# Nanobody mutations against a winged helix-turn-helix regulator

The target is a winged helix-turn-helix transcriptional regulator from Myxococcia.

Target sequence: MPIKCDPPETDRGRIKRWKKTMKFTPDLDERAALLDVVAQSTRLRLFYLLDQLGEVCVCDLAEILGVTQSAVSQQLAKFKAYGLVAARRDNQTLFYRLSDGADVKLLRRVALAGLETQP

Starting nanobody, numbered sequentially: QVQLVESGGGLVQAGDSLTLSCAASGRTDDVNAMGWFRQHPGKEREFVASIYVKIGTTYYADSVKGRFTISRDDVKNMVYLQMNSLKPEDTAVYYCAAKEGFLGVGYPEYYEYWGQGTQVTVSS

Here is the predicted structure of the unmutated complex.
């Protein structure tokens, strides 16, 4: 049998009032965009490594992830565009770290809570 | 530090257009979003528009949607607010603001850097 939507009459009045008054703010769109940055396996692994290693260069990240430096740099550029990482130059080497702030704290809690730290 | 300087305010007639500019200087690489807020006499600053300067996404207050457009020039570190179909209700001091974090572009308390403001007056 097909699924039916047959709610009680009092619930339909509540839903009609919600429909008339409900506005979705841009805040949810902002949160969706930020969460989407880390919702992919490759970027989540990169986020995790930055969280565990602190400040690290692209070549070390690429070696651990088993990918090219170009692939890591592309993912770091996305993180930088969303304000999740900061870069520091030391001579000819760029080092990346997670930014300090509430956005990164939120992502740690949502995406990494309960994961073991590695030595 | 980031410094913000607004320009382009003035006195115009209802229905006119006006463009505000905001020049950003200093350590602007850390800035993730810039926005415009406005303050009517005796009221708190209210959100007008914002742009994520690296990805280009924009947001607008409902009261200005369809009339105002925020844009950027990355080379010049400039952000613009094109204001069309101005109304007397748009009369306010307009502030440029910048923030380093991604979330919360609609809220003044999330912005670390502020300009001194520019007066926009719309007469009927």
């Amino acid at each position: 049998m097909p699924i039916k939507c047959d709610p009680p009459e009092t619930d339909r009045g509540r839903i009609k009032r919600w429909k008339k008054t409900m506005k979705f703010t841009p805040d949810l769109d902002e949160r969706a965009a930020l969460l989407d940055v880390v919702a992919q396996s490759t970027r989540l692994r990169l986020f995790y490594l930055l969280d565990q290693l602190g400040e690290v260069c692209v070549c070390d990240l690429a070696e651990i992830l088993g990918v090219t430096q170009s692939a890591v740099s592309q993912q770091l550029a996305k993180f930088k565009a969303y304000g999740l990482v900061a870069a520091r130059r030391d001579n000819q080497t760029l080092f990346y770290r997670l930014s300090d702030g509430a956005d990164v704290k939120l992502l740690r809690r949502v995406a990494l809570a309960g994961l073991e730290t590695q030595p | 530090q980031v410094q913000l300087v607004e320009s382009g305010g003035g006195l115009v007639q209802a229905g006119d257009s006006l463009t505000l500019s905001c020049a950003a200087s200093g350590r602007t690489d850390d800035v993730n979003a810039m926005g415009w807020f406005r303050q009517h006499p005796g009221k708190e600053r209210e959100f007008v528009a914002s742009i994520y300067v690296k990805i280009g996404t924009t947001y607008y207050a409902d009261s200005v949607k369809g009339r105002f457009t925020i844009s950027r020039d990355d080379v010049k570190n400039m952000v613009y607010l094109q204001m069309n179909s101005l109304k007397p209700e748009d009369t306010a001091v307009y502030y440029c603001a910048a923030k380093e974090g991604f979330l919360g572009v609609g809220y003044p308390e999330y912005y670390e850097y502020w300009g001194q403001g520019t007066q926009v007056t719309v007469s009927s």

All structures and binding outcomes here come from prediction, not measurement.

## Design 1: T57N

With T57N in place, the binder is predicted to underperform its parent, the starting nanobody. Thr57 in CDR2 has no stable target contact, yet the mutant cannot be placed reliably on the target. The contacts do not explain this, and Thr57 stays.

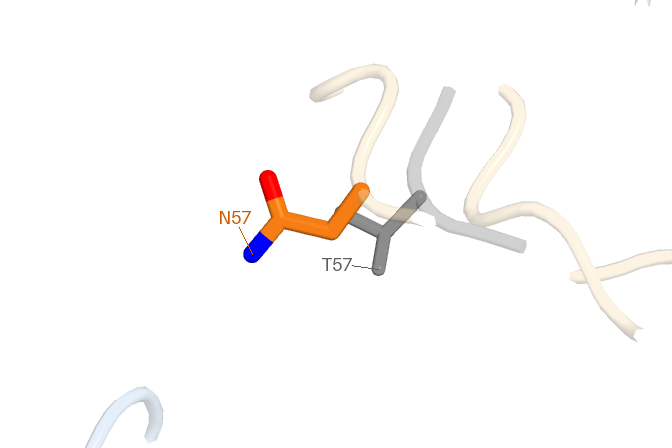
T57N, with the old side chain gray and the new one orange; target residues, blue elsewhere, are too distant to appear. In every panel, a dashed line is a polar contact in that particular model; the discussion ignores those that don't recur across predictions.

## Design 2: K54Y

Predicted binding improves with K54Y. In CDR2, Lys54 rests against target Ala81 but brings a positive charge near target Lys80. Tyrosine removes that charge and lies against both residues, plausibly replacing repulsion with packing. Binder Asp29 also gains a backbone hydrogen bond to target Lys80, while binder Tyr59 loses contact with the target's own Asp29. This design becomes the parent.

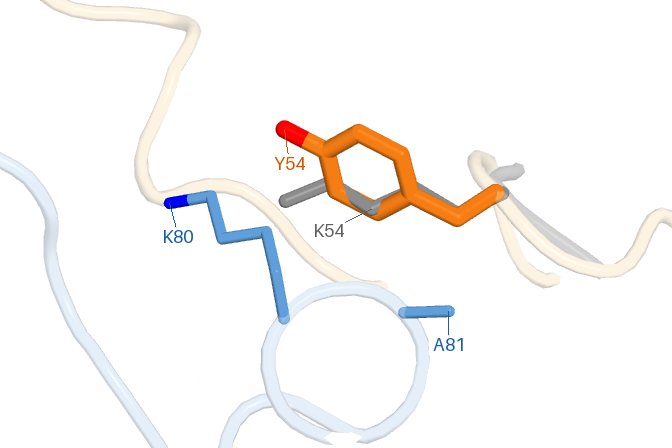
K54Y beside target Lys80 and Ala81.

## Design 3: Y54N

Y54N is a predicted setback. The shorter asparagine still meets target Ala81 but no longer packs against target Lys80, which also loses a salt bridge with binder Asp30. Being uncharged is apparently not enough to match Tyr54, which is retained.

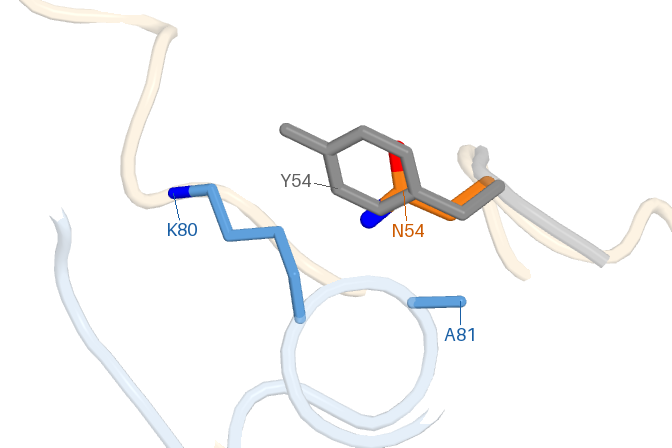
Y54N beside target Lys80 and Ala81.

## Design 4: F102Y

When introduced into the parent, F102Y has essentially no effect on predicted binding. Either ring at this CDR3 position sits against target Glu30, Ala33, Leu34 and Tyr82, with a backbone hydrogen bond to target Asp103. The added hydroxyl finds no new partner, and the parent keeps Phe102.

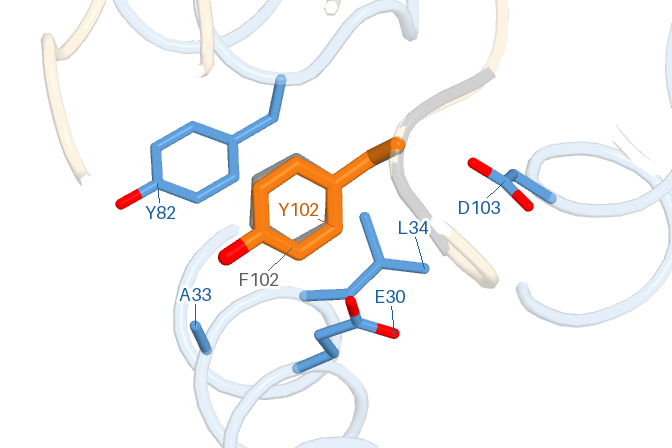
F102Y among target Glu30, Ala33, Leu34, Tyr82 and Asp103.

## Design 5: F102M

The computed effect of F102M on binding is unfavorable. Methionine preserves the contacts with target Leu34, Tyr82 and Asp103 but gives up Glu30 and Ala33, suggesting that a flexible chain covers this helical surface less well than a ring.

Elsewhere, binder Asn32 gains a hydrogen bond to the backbone of target Lys80, and binder Leu103 reaches target Ala102 and Leu106, but binder Tyr54 comes away from Lys80. The mutation is dropped.

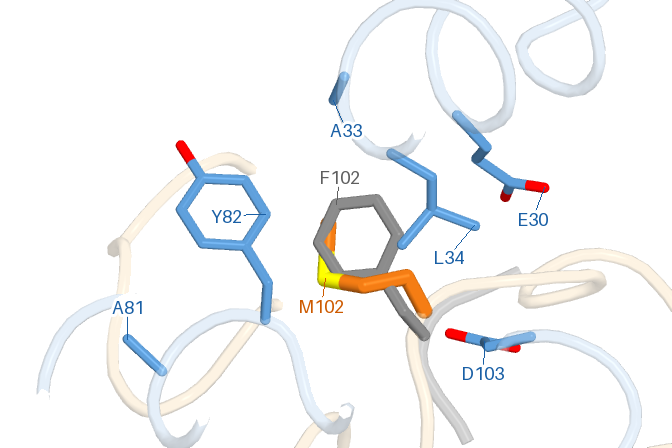
F102M among target Glu30, Ala33, Leu34, Ala81, Tyr82 and Asp103.

## Design 6: Y54W

With Y54W, the modelled binder falls short of the parent. Tryptophan contacts target Ala81 but not Lys80, although binder Tyr59 regains its contact with target Asp29. The bulkier ring may fit poorly along the lysine side chain, so Tyr54 stays.

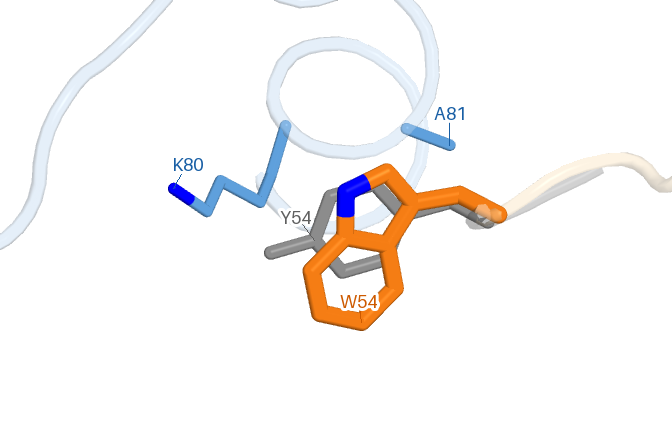
Y54W beside target Lys80 and Ala81.

## Design 7: D29Q/N32F

Predicted binding worsens sharply with D29Q/N32F. In the parent's CDR1, Asp29 hydrogen-bonds through its backbone to target Lys80, and Asn32 bonds to the backbone of target Ala81. The double mutant has no dependable bound model. Phenylalanine could crowd this edge of the site, but the two effects cannot be separated, and neither mutation is kept.

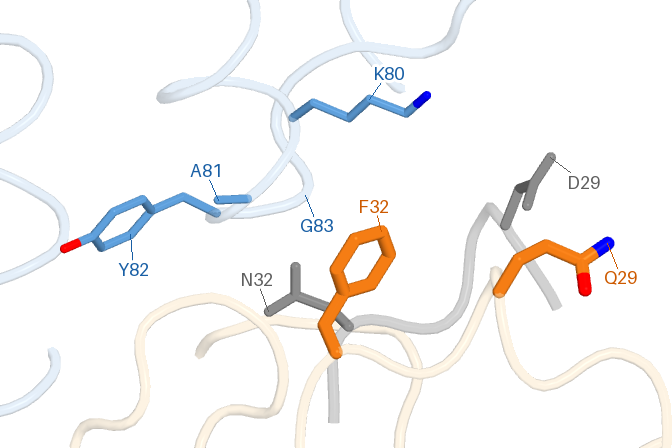
D29Q/N32F near target Lys80, Ala81, Tyr82 and Gly83.

## Design 8: Y52R/F102Y

Y52R/F102Y is a predicted improvement. In CDR2, the hydrogen bond from Tyr52 to target Glu30 becomes a salt bridge from Arg52. Binder Tyr102 reproduces the phenylalanine contacts, and binder Tyr59 loses touch with target Pro26. Because F102Y alone is neutral in the same parent, the new charge pair is the likelier source of the gain. Both mutations carry forward.

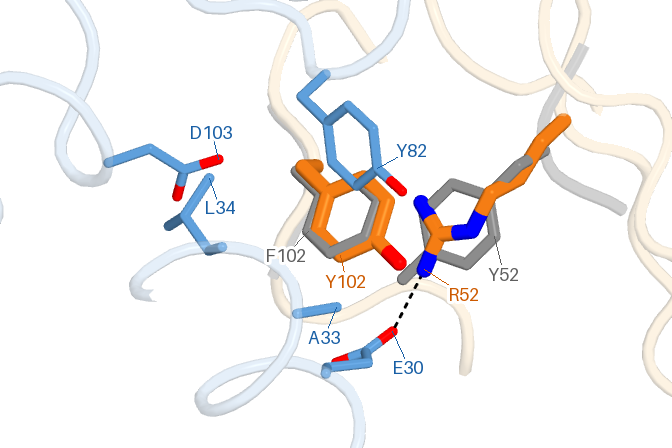
Y52R/F102Y with target Glu30, Ala33, Leu34, Tyr82 and Asp103.

## Design 9: L103P

Introducing L103P severely impairs predicted binding. Leu103 in CDR3 nestles against target Glu30, Arg31, Leu34 and Asp103, and its backbone hydrogen-bonds to that aspartate. Proline lacks both leucine's reach and a backbone amide hydrogen, which may explain why no convincing complex emerges. Leu103 is retained.

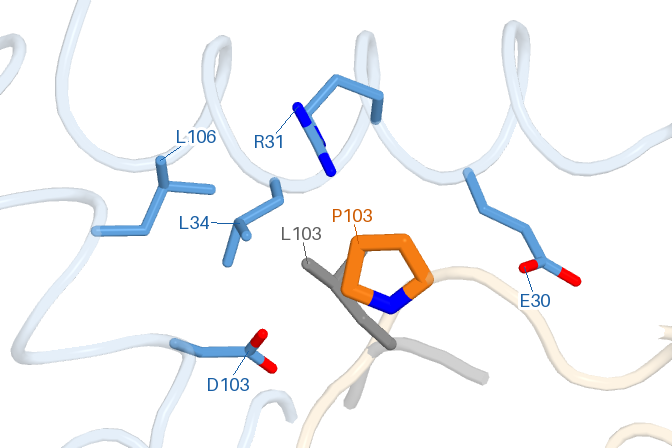
L103P among target Glu30, Arg31, Leu34, Asp103 and Leu106.

## Design 10: Y102R

For Y102R, the binding prediction is strongly unfavorable. Binder Tyr102 covers a largely nonpolar patch that includes target Ala33, Leu34 and Tyr82, whereas the mutant's placement is uncertain. Burying a charge there is probably costly despite the acidic residues nearby. The parent is unchanged.

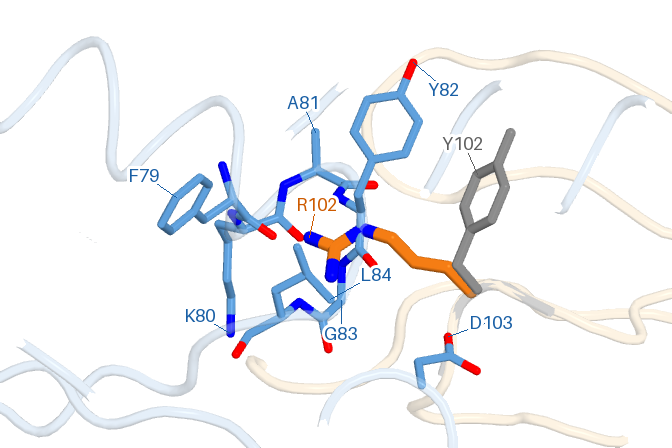
Y102R laid onto the parent's pose, with target Phe79 through Leu84 and Asp103.

## Design 11: G104P

With G104P in place, the binder is expected to bind far more weakly than the parent. Gly104 in CDR3 makes a backbone hydrogen bond to target Glu30, and the mutant yields no reliable binding geometry. Proline cannot donate such a bond and may also distort the loop, so glycine stays.

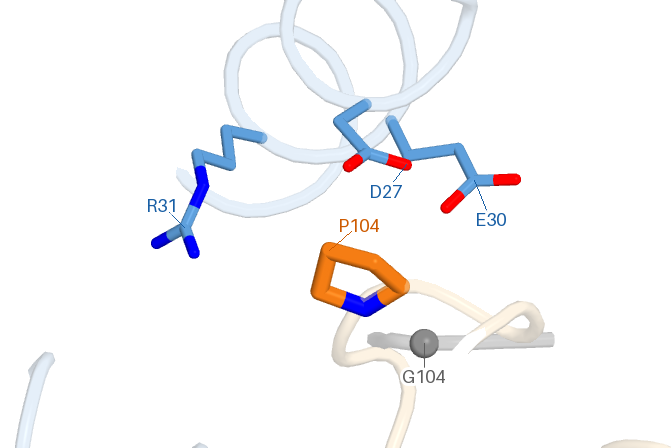
G104P near target Asp27, Glu30 and Arg31.

## Design 12: Y54Q

Computed binding is much worse with Y54Q. Like asparagine and tryptophan, glutamine holds on to target Ala81 but loses Lys80. Neighboring binder Ile55 also loses its packing against target Ala81 and Tyr82, which may account for the larger penalty. Tyr54 remains.

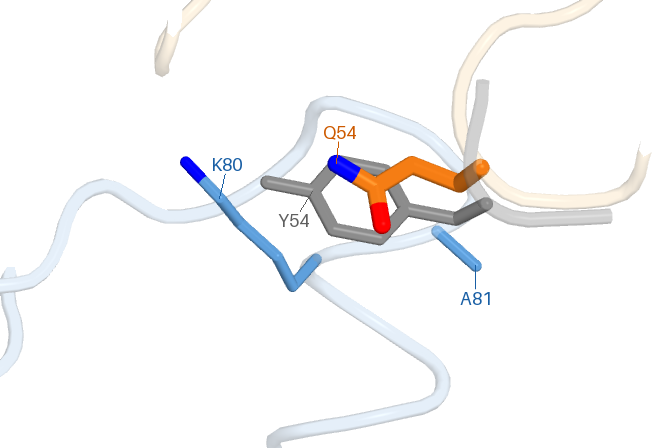
Y54Q beside target Lys80 and Ala81.

## Design 13: G106W

G106W is predicted to be an improvement. Gly106 in CDR3 makes no lasting target contact, whereas tryptophan reaches target Pro26. Aromatic faces pack well against proline rings, so the gain plausibly comes from extra nonpolar contact with the existing interface intact. This design becomes the parent.

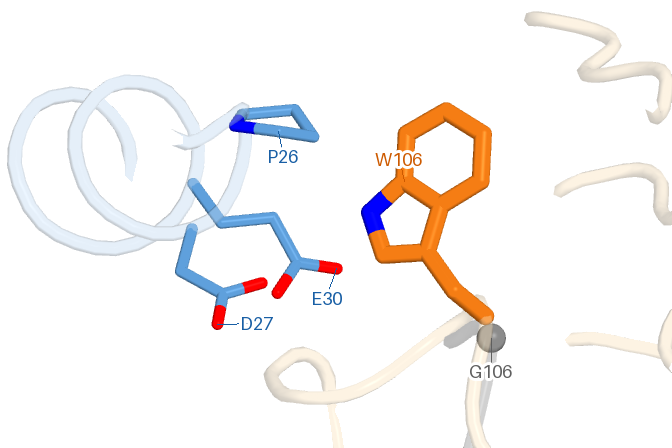
G106W near target Pro26, Asp27 and Glu30.

## Design 14: V105L

Introducing V105L leaves predicted binding about the same. Both valine and leucine at this CDR3 position engage target Glu30 through a backbone hydrogen bond, so the longer side chain seems to add nothing. Val105 is retained.

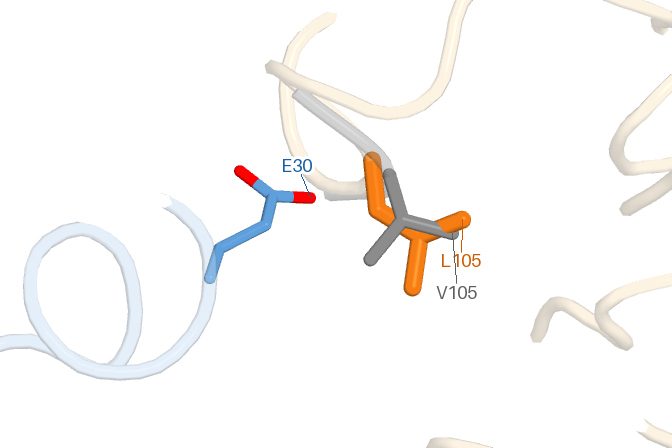
V105L beside target Glu30.

## Design 15: Y110K

The computed effect of Y110K is neutral. Neither residue at this CDR3 position contacts the target consistently, which probably explains why the added charge is tolerated. The mutation is not carried forward.

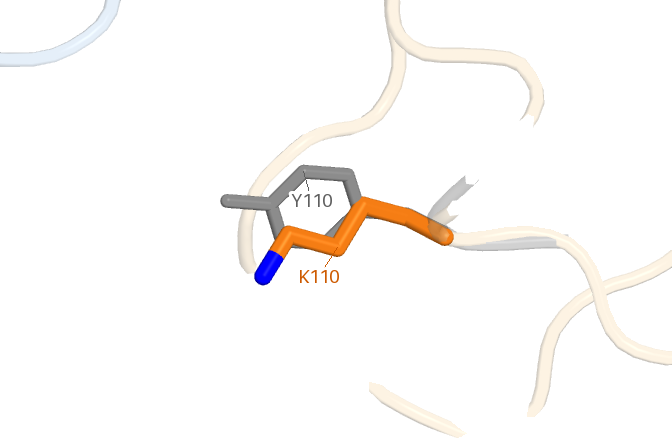
Y110K, with no target residue near enough to be drawn.

## Design 16: Y102H

With Y102H, the binder is predicted to trail the parent. Histidine keeps the packing against target Leu34 and Tyr82 and the backbone bond to target Asp103 but, like methionine, loses target Glu30 and Ala33. Its smaller, more polar ring seems unable to span the patch. Tyr102 stays.

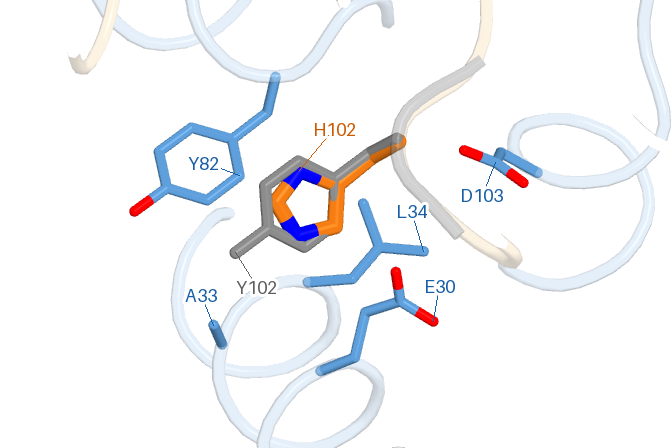
Y102H among target Glu30, Ala33, Leu34, Tyr82 and Asp103.

## Design 17: N32A

Predicted binding holds steady with N32A. The CDR1 asparagine's hydrogen bond to the backbone of target Ala81 disappears, and alanine only grazes target Ala81 and Gly83. That bond appears to contribute little, so its loss alone is unlikely to explain the D29Q/N32F result. The parent keeps Asn32.

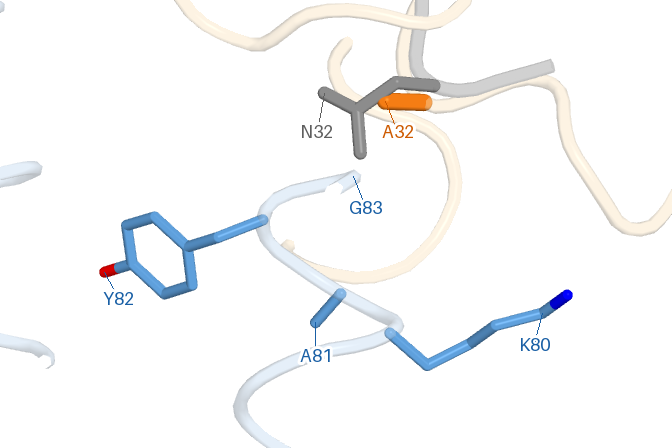
N32A near target Lys80, Ala81, Tyr82 and Gly83.

## Design 18: Y102F

Y102F is predicted to make little difference. Phenylalanine makes the same contacts as tyrosine with target Glu30, Ala33, Leu34, Tyr82 and Asp103. This reversion further supports binder Arg52 as the source of the Y52R/F102Y gain. Tyr102 remains.

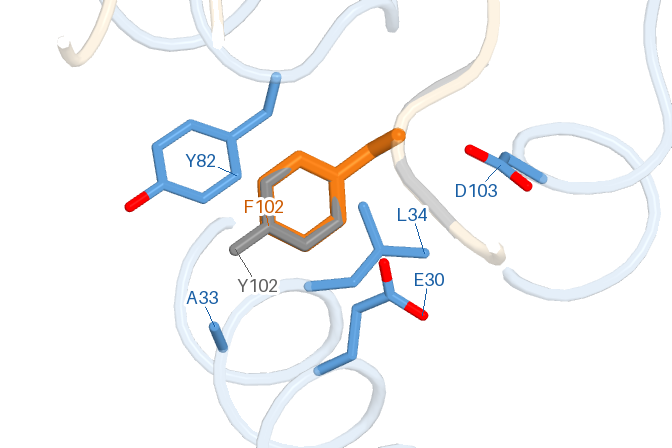
Y102F among target Glu30, Ala33, Leu34, Tyr82 and Asp103.

## Final design: Y52R/K54Y/F102Y/G106W

Design 13 is the best overall, with a confidently modelled interface and far better predicted binding than the starting nanobody.

Final sequence: QVQLVESGGGLVQAGDSLTLSCAASGRTDDVNAMGWFRQHPGKEREFVASIRVYIGTTYYADSVKGRFTISRDDVKNMVYLQMNSLKPEDTAVYYCAAKEGYLGVWYPEYYEYWGQGTQVTVSS

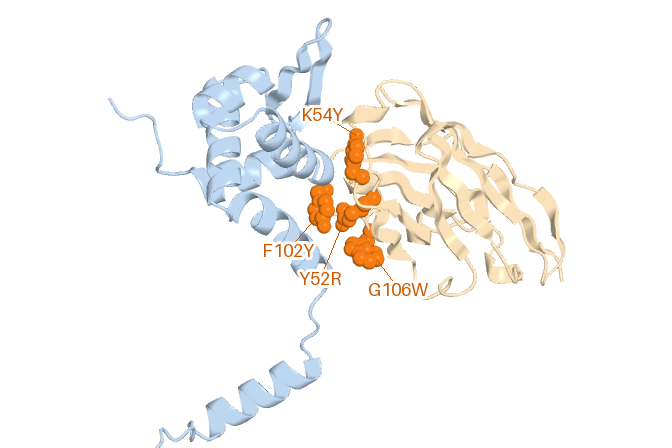
The final complex, with the target pale blue, the binder pale orange and the side chains that differ from the start as orange spheres.

## What the target wants from a binder

The predictions favor an interface centered on CDR3. Binder position 102 does best with phenylalanine or tyrosine, whose six-membered ring spans target Glu30, Ala33, Leu34 and Tyr82. Beside it, binder Leu103 supplies aliphatic packing, and the backbone of positions 102 to 105 hydrogen-bonds to target Asp103 and Glu30. Tryptophan at binder position 106 extends the interface to target Pro26, next to the untested contact between binder Tyr107 and target Asp27.

In CDR2, the models favor arginine at 52 to pair with target Glu30, and tyrosine at 54, the only residue tried there that packs against both target Lys80 and Ala81.

Binder positions 32, 105 and 110 tolerate alanine, leucine and lysine, respectively, without predicted gain. The predictions disfavor proline at 103 or 104; methionine, histidine or especially arginine at 102; and lysine, amide side chains or tryptophan at 54. They also argue against T57N and the D29Q/N32F pair, although the causes remain unresolved.